Biochemist: The target is a CAP domain-containing protein from unclassified Sorangiineae, possibly a single domain of it: MVAASAGCEGAADSDSPSTGDLSTETRGNDPPPALADLDEARRYNLDRVNAYRAEEGVPPLVLDETLNAFAQAASEQLSADHVPHKYFKTNVYKCNCNLGAENQGAPNGWRWRRLDVQIEQILAQMMISPGHRKNMLNPEYKRLGIGFVNPGENLYFTNDFGR

The starting minibinder is: DDLDDDDDLDDDERDRLDDAFSDLADSLRKRLRRSGLDDSSRDIVFSGTLRVGDHPFDWRVRLDKNGRAVFEFRREGSRRIQRLEIF

Predicted complex (target, then binder):
Amino acid sequence: MVAASAGCEGAADSDSPSTGDLSTETRGNDPPPALADLDEARRYNLDRVNAYRAEEGVPPLVLDETLNAFAQAASEQLSADHVPHKYFKTNVYKCNCNLGAENQGAPNGWRWRRLDVQIEQILAQMMISPGHRKNMLNPEYKRLGIGFVNPGENLYFTNDFGR
Amino acid sequence: DDLDDDDDLDDDERDRLDDAFSDLADSLRKRLRRSGLDDSSRDIVFSGTLRVGDHPFDWRVRLDKNGRAVFEFRREGSRRIQRLEIF
């Protein structure tokens, strides 16, 4: 087991000083506006994934409406029965959309107020997880589909990666 | 009911908390890569405390060998754990 100790707190002082330094004097604005609609939320998700890909020298993905519909249905199924990847496993052959991988997230008891924060935190955690990071950074993928259920509450999040 | 949010943070403090957890995630990702432990062959746990102003938070990230990841946090001493599952 590799554990991040209390020293992680001290060694990762970026985790603490950021809070004291982050915005107390630089918050000239109220909090950034919440994402206005689903299209804006999908673009934000795409932009964040592409920022991670750019850090690794990997070409950007583009949104694909067929994959968006697939990912939305996947999030709807996840919200109904909490069985990860069930829609993907059942339906991937039916979409004829060259879908290669799926990442999903589901907060439980999570009370974040803003959808952009939920998206960013989910993606940040996926970048820690080796299998999820591999999907996000795979240079064979060209397209992204995105589905959200209950944005701003207990979000059911799906990213589908296609060639 | 409308008080089931265990964080008594104002909006500015919530924004700083969000930024701090984003920074933490970036730091853990880089640390994992540097250590050579960034494959999916074993369970890995990170945990610690971070502070937003005077508000300490306990946090934990668990990566399991089956590809599930769980991020949890709470205000230190709180009965409420907020959890994010990644599949």

Structural biologist: Every structure and outcome here is a model's prediction, not an experimental result.

Biochemist: How does the R42P candidate bind compared with the starting design?

Structural biologist: The binder's loop residue R42 has no lasting target contact, yet the candidate is predicted to bind far more weakly. Proline makes none either, but the binder shifts and its L63 leaves target I128. Proline's restricted backbone may distort the loop. The starting design remains the current lead.

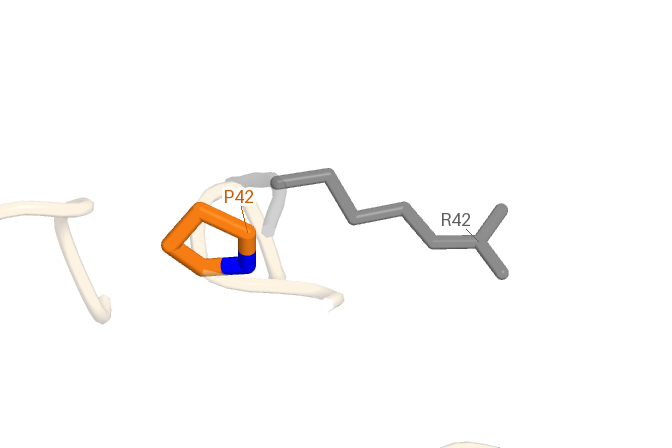
R42P, with no target residue near enough to draw; close-ups show old side chains gray, new ones orange and target residues blue. These views use one predicted model apiece and draw its polar contacts as dashes; the description keeps to bonds found in a majority of the models.

Biochemist: Do D15E, A25F, S47R and I86V together improve complementarity?

Structural biologist: In binder helix 1, D15 grazes target P31, and A25 rests on target A124 and I128. S47 in strand 1 has no steady partner, while I86 in strand 4 meets target Q125, M126 and H132. Yes, predicted binding improves, and this becomes the current lead. F25 adds target Q125, V86 keeps the same partners, and E15 and R47 make no lasting contact. The shifted binder also gains backbone hydrogen bonds to target Q125 and W110. The ring may fill space that alanine leaves empty, though no substitution is isolated here.

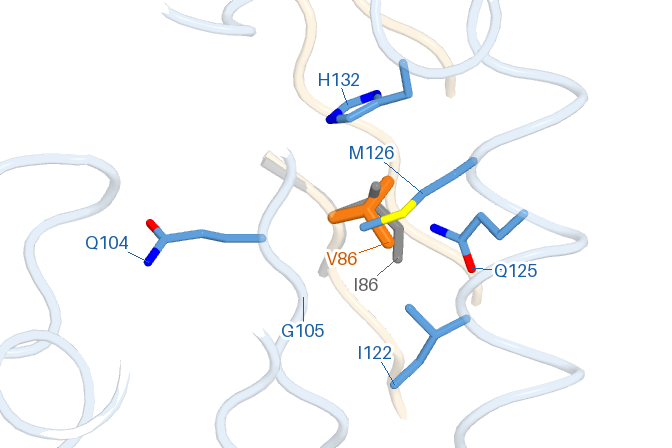
I86V near target Q125, M126 and H132, with the old binder overlaid on the new pose.

Biochemist: Does I44G weaken or strengthen binding?

Structural biologist: I44, in binder strand 1, has no stable target contact. The substitution weakens predicted binding and is dropped. Glycine makes no contact either, although binder G67 gains a backbone hydrogen bond to target H132. Isoleucine favors strands and glycine is flexible, so the sheet may lose support.

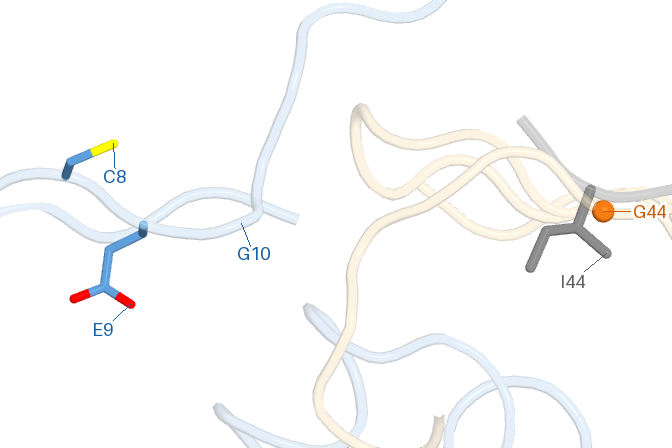
I44G with target C8, E9 and G10.

Biochemist: How would you characterise the impact of S40D on the bound state?

Structural biologist: S40, in a binder loop, just brushes target P130. The modelled bound state is about as stable, so serine stays. Aspartate settles against P130 and hydrogen-bonds to the backbone of target G131, gains perhaps offset by the cost of stripping water from a charge.

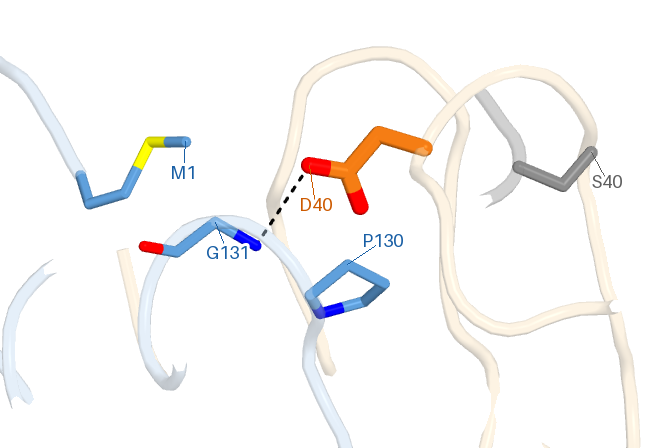
S40D beside target P130 and G131, with the old binder overlaid on the new pose.

Biochemist: Describe how the Q82N candidate binds compared with the current lead.

Structural biologist: Q82, in binder strand 4, skims target N108, G109, W110 and R113. The candidate is predicted to bind more tightly and becomes the current lead. Asparagine still skims all but R113, and binder L84 now reaches target Q121. The shorter amide may let the strand seat better; its own contacts don't explain the gain.

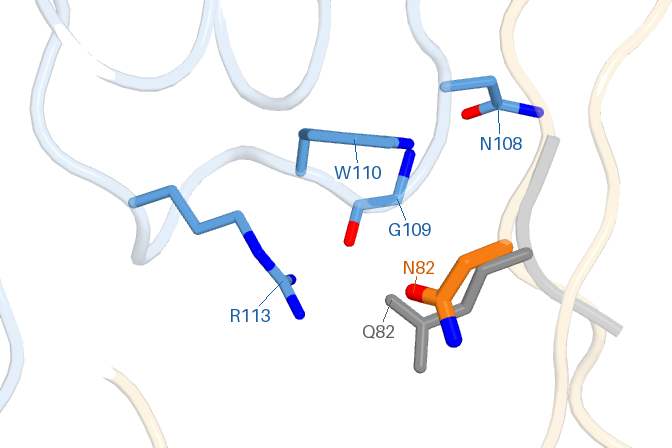
Q82N beside target N108, G109, W110 and R113.

Biochemist: Does D4S improve the fit at the interface?

Structural biologist: The binder's loop residue D4 only grazes target R111. No, computed binding is essentially unchanged, and D4 stays. Serine loses that touch, which probably contributes little.

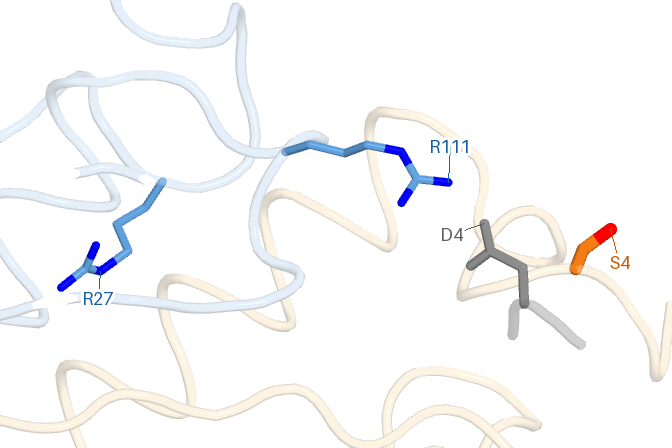
D4S with target R27 and R111.

Biochemist: Do S22Y, R29D, L63M and F71L weaken or strengthen binding?

Structural biologist: On the binder's helix, S22 brushes target E120 and Q121, while R29 lies against target Y52, M127 and I128 and forms a salt bridge with E55. In its sheet, L63 meets target I128, and F71 meets target W110 and Q121. Predicted binding weakens greatly, so none is kept. The binder cannot be placed reliably, leaving its new contacts unknown. An aspartate facing target E55 is one plausible cause.

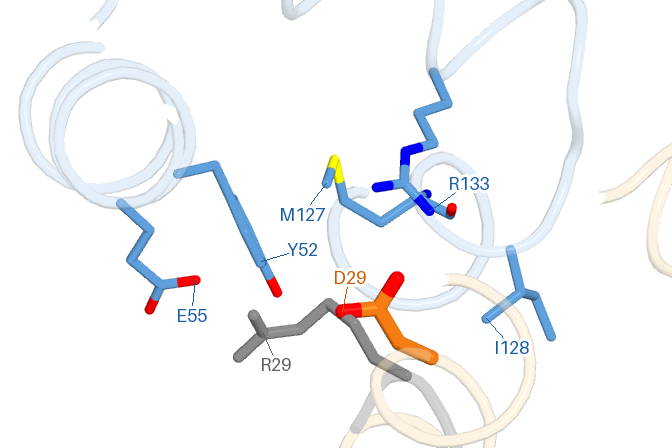
R29D with target Y52, E55, M127 and I128.

Biochemist: What do D26W, S40M, N82Y and R83V do to the bound state?

Structural biologist: The binder's helical D26 has no steady partner, S40 and N82 make glancing contacts, and R83 hydrogen-bonds through its backbone to target N108 and W110. The modelled complex is destabilised, and the current lead stands. W26 finds no partner, M40 rests on target P130, Y82 rests on target W110, and V83 keeps only the N108 bond. The lost bond or exposed hydrophobic surface may outweigh the added packing.

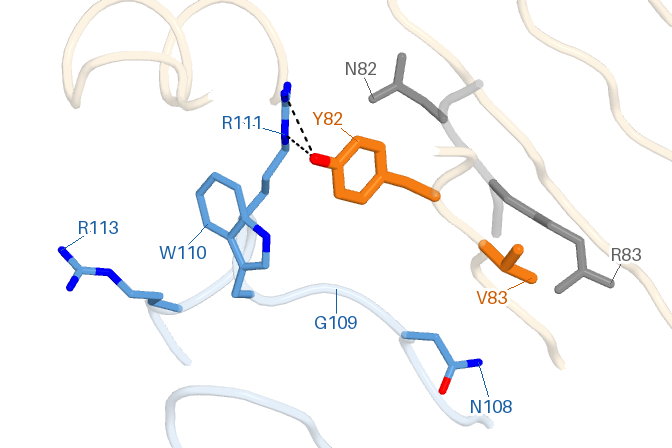
R83V and N82Y near target N108, G109 and W110.

Biochemist: How does a candidate with L17R, A69M, R80S and F87W compare?

Structural biologist: The binder's helical L17 grazes target R113, and A69 in strand 3 touches and hydrogen-bonds to target Q125. Its loop residue R80 pairs with target E153 near R111, while F87 ends strand 4 among target L78, P84 and Q104 to A106. The candidate is expected to bind more weakly and is set aside. R17 brings positive charge near target R113, M69 gains packing but loses its hydrogen bond, and S80 loses the salt bridge. W87 keeps the old contacts and adds packing with target H85. Less favorable electrostatics could contribute.

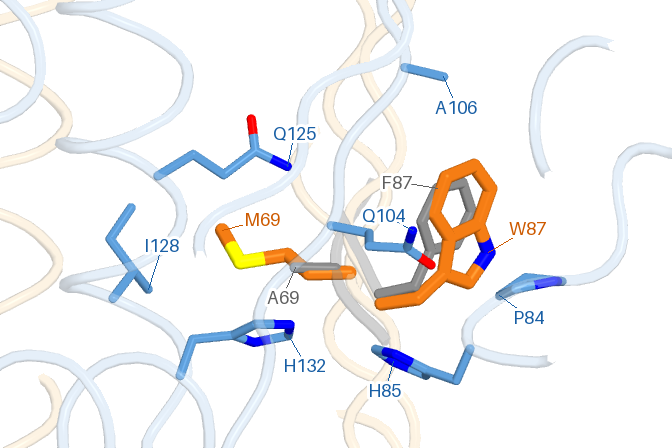
F87W and A69M with target P84, H85, Q125 and I128.

Biochemist: Is complementarity improved by D6I, D18Q, R29F and F87E?

Structural biologist: The binder's loop residue D6 brushes target G109. Its D18 and R29 form salt bridges with target R113 and E55 respectively, and its F87 sits by target L78 and P84. No, predicted binding worsens sharply, and all are discarded. I6 reaches target W112, but both salt bridges vanish, and E87 keeps the backbone bonds while losing much of the ring's packing. Either loss could matter.

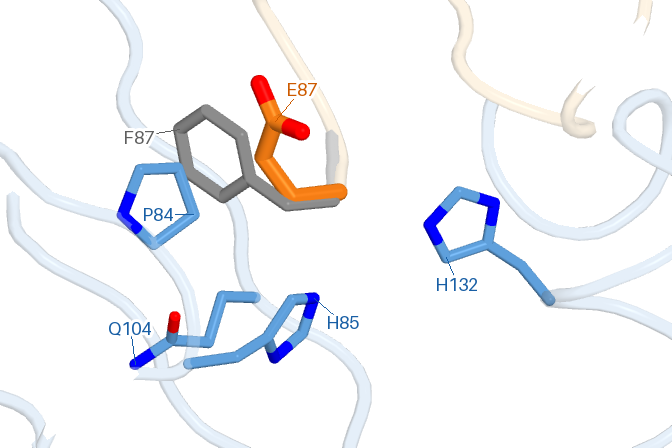
F87E near target P84, H85, Q104 and H132, with the old binder overlaid on the new pose.

Biochemist: Is binding strengthened or weakened by D4I, L28T, A69F and E85K?

Structural biologist: Binder D4 grazes target R111, helical L28 covers target I128, A69 meets target Q125, and E85 pairs backbones with target A106. Computed binding weakens severely, so the current lead stays. No trustworthy arrangement emerges. Crowding at position 69 or poorer coverage of I128 is possible, but speculative.

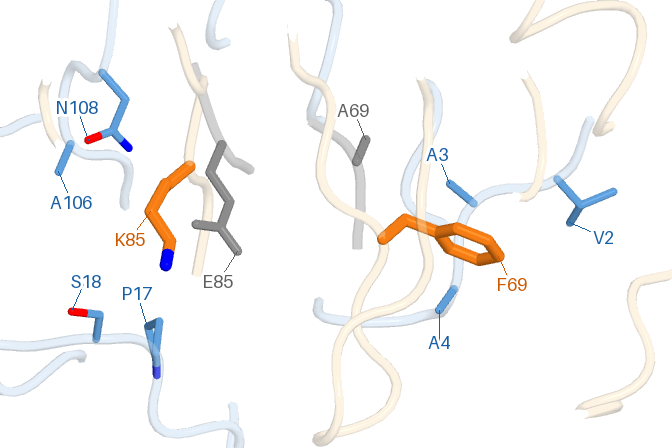
E85K and A69F with target residues including A106 and N108.

Biochemist: How does E15Q affect the bound state?

Structural biologist: E15, on the binder's helix, lacks a lasting partner. Predicted stability is much the same, and glutamate stays. Glutamine just reaches target R114, and binder F73 and N82 gain contacts with target W112, without evident benefit. The position seems peripheral.

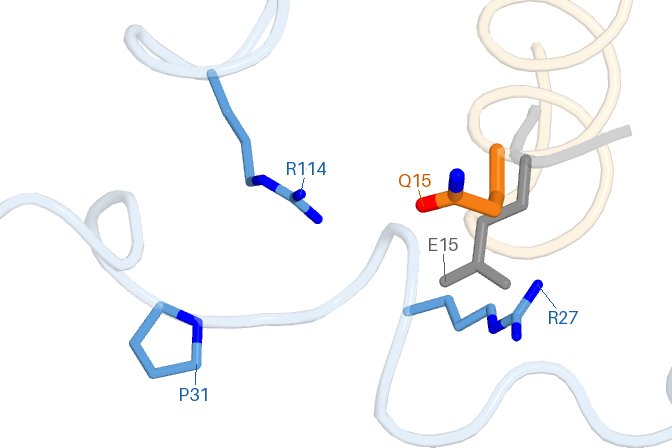
E15Q with target R27, P31 and R114.

Biochemist: Describe binding with D6L, F25L, F73D and R83Y.

Structural biologist: Binder D6 skims target G109, and F25 spans target Q121, A124, Q125 and I128. F73 in strand 3 leans on target W110, and R83 bonds to target N108 and W110. This candidate is predicted to bind far more weakly and is dropped. L6 finds W110, but binder D73 and F71 both lose it, L25 misses I128, and Y83 loses the backbone bonds. Disturbing helix and sheet contacts together probably explains the large decline.

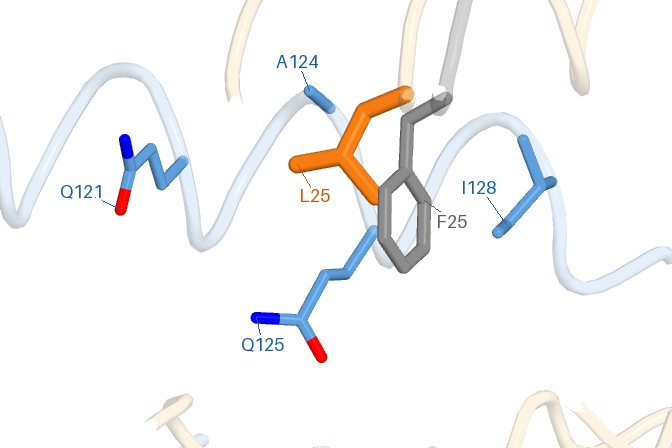
F25L against target Q121, A124, Q125 and I128.

Biochemist: Does F87L improve complementarity?

Structural biologist: Binder F87 nestles against target L78, P84 and Q104 to A106. No, modelled binding is about the same, so phenylalanine stays. Leucine lies against only P84 and Q104, but preserves the backbone hydrogen bonds to target H85, Q104 and H132. Those may matter more than the ring.

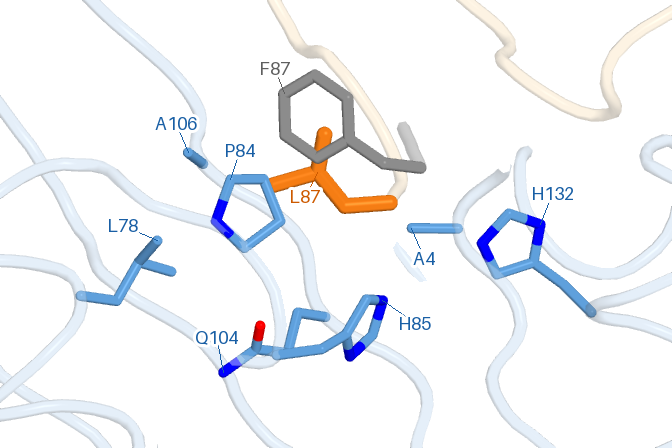
F87L among target L78, P84, H85, Q104 and H132.

Biochemist: Do D6L, R33Q, N82S and F87W strengthen or weaken binding?

Structural biologist: Binder D6 and N82 lightly touch the target around G109, helical R33 forms a salt bridge with target E56, and F87 sits by target L78 and P84. Predicted binding weakens, and none carries forward. L6 has no steady partner, S82 stays marginal, W87 exchanges some contacts, and Q33 loses the salt bridge. That lost charge pair is a reasonable suspect, though not isolated.

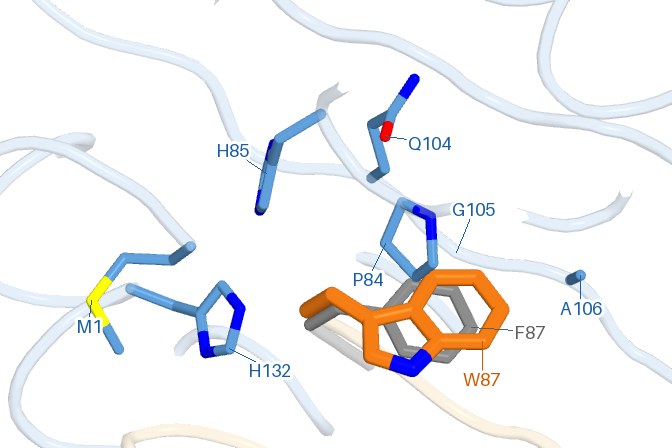
F87W with target M1, P84, H85, Q104 and H132.

Biochemist: What is the impact of E85I on the bound state?

Structural biologist: E85, in binder strand 4, hydrogen-bonds backbone to backbone with target A106. Computed stability is essentially unaltered, and E85 stays. Isoleucine makes the same bond, suggesting that the main chain does the work here.

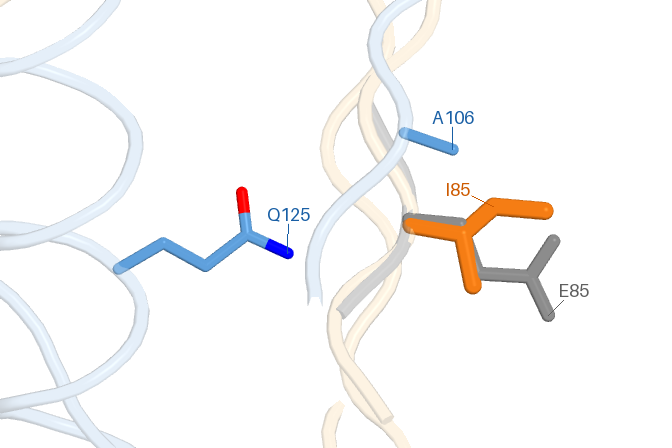
E85I beside target A106 and Q125.

Biochemist: How does a candidate with F25L alone bind?

Structural biologist: The binder's F25 lies across target Q121, A124, Q125 and I128. The candidate is predicted to bind more weakly than the current lead. Leucine retains only Q121 and A124, and binder L28 and L32 also slip off I128. New hydrogen bonds to Q121 apparently don't compensate. The broad ring likely seats the binder's helix against the target's.

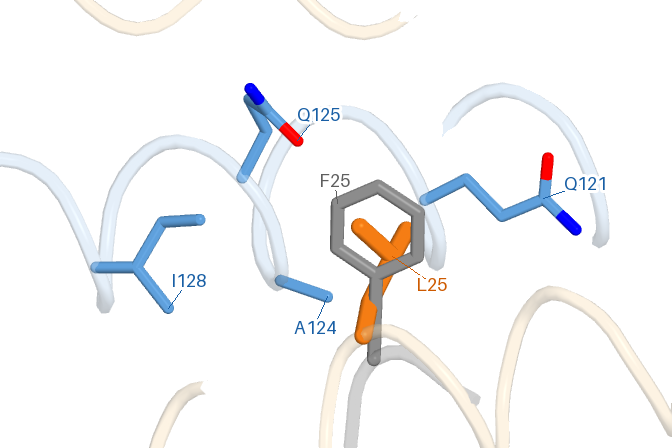
F25L with target Q121, A124, Q125 and I128.

Biochemist: Which design is best overall?

Structural biologist: The best predicted binder carries D15E, A25F, S47R, Q82N and I86V, and its interface is modelled with confidence: DDLDDDDDLDDDERERLDDAFSDLFDSLRKRLRRSGLDDSSRDIVFRGTLRVGDHPFDWRVRLDKNGRAVFEFRREGSRRINRLEVF

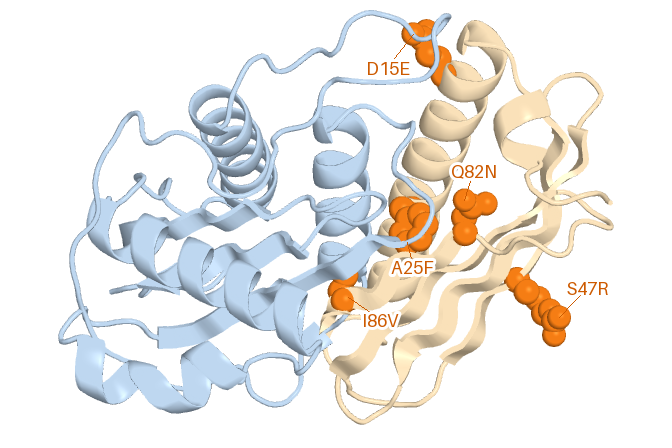
The whole complex, target pale blue and binder pale orange, with side chains that differ from the start as orange spheres.

Biochemist: What does this target want from a binder?

Structural biologist: The predictions favor phenylalanine over leucine at binder position 25, with hydrophobic L28, L32 and L63 gathered around target I128. They favor a strand pairing with target Q104, A106 and N108, with asparagine over glutamine at binder position 82. Along that strand, L84 and V86 supply nonpolar packing, while 85 tolerates isoleucine and 87 leucine.

Less certainly, because the evidence comes from combined substitutions, they favor aromatics at binder 71 and 73 against target W110, and salt bridges from binder D18, R29 and R33 to target R113, E55 and E56 respectively. They disfavor proline at binder 42 and glycine at 44, where residues without steady target contacts may still hold the binder in shape.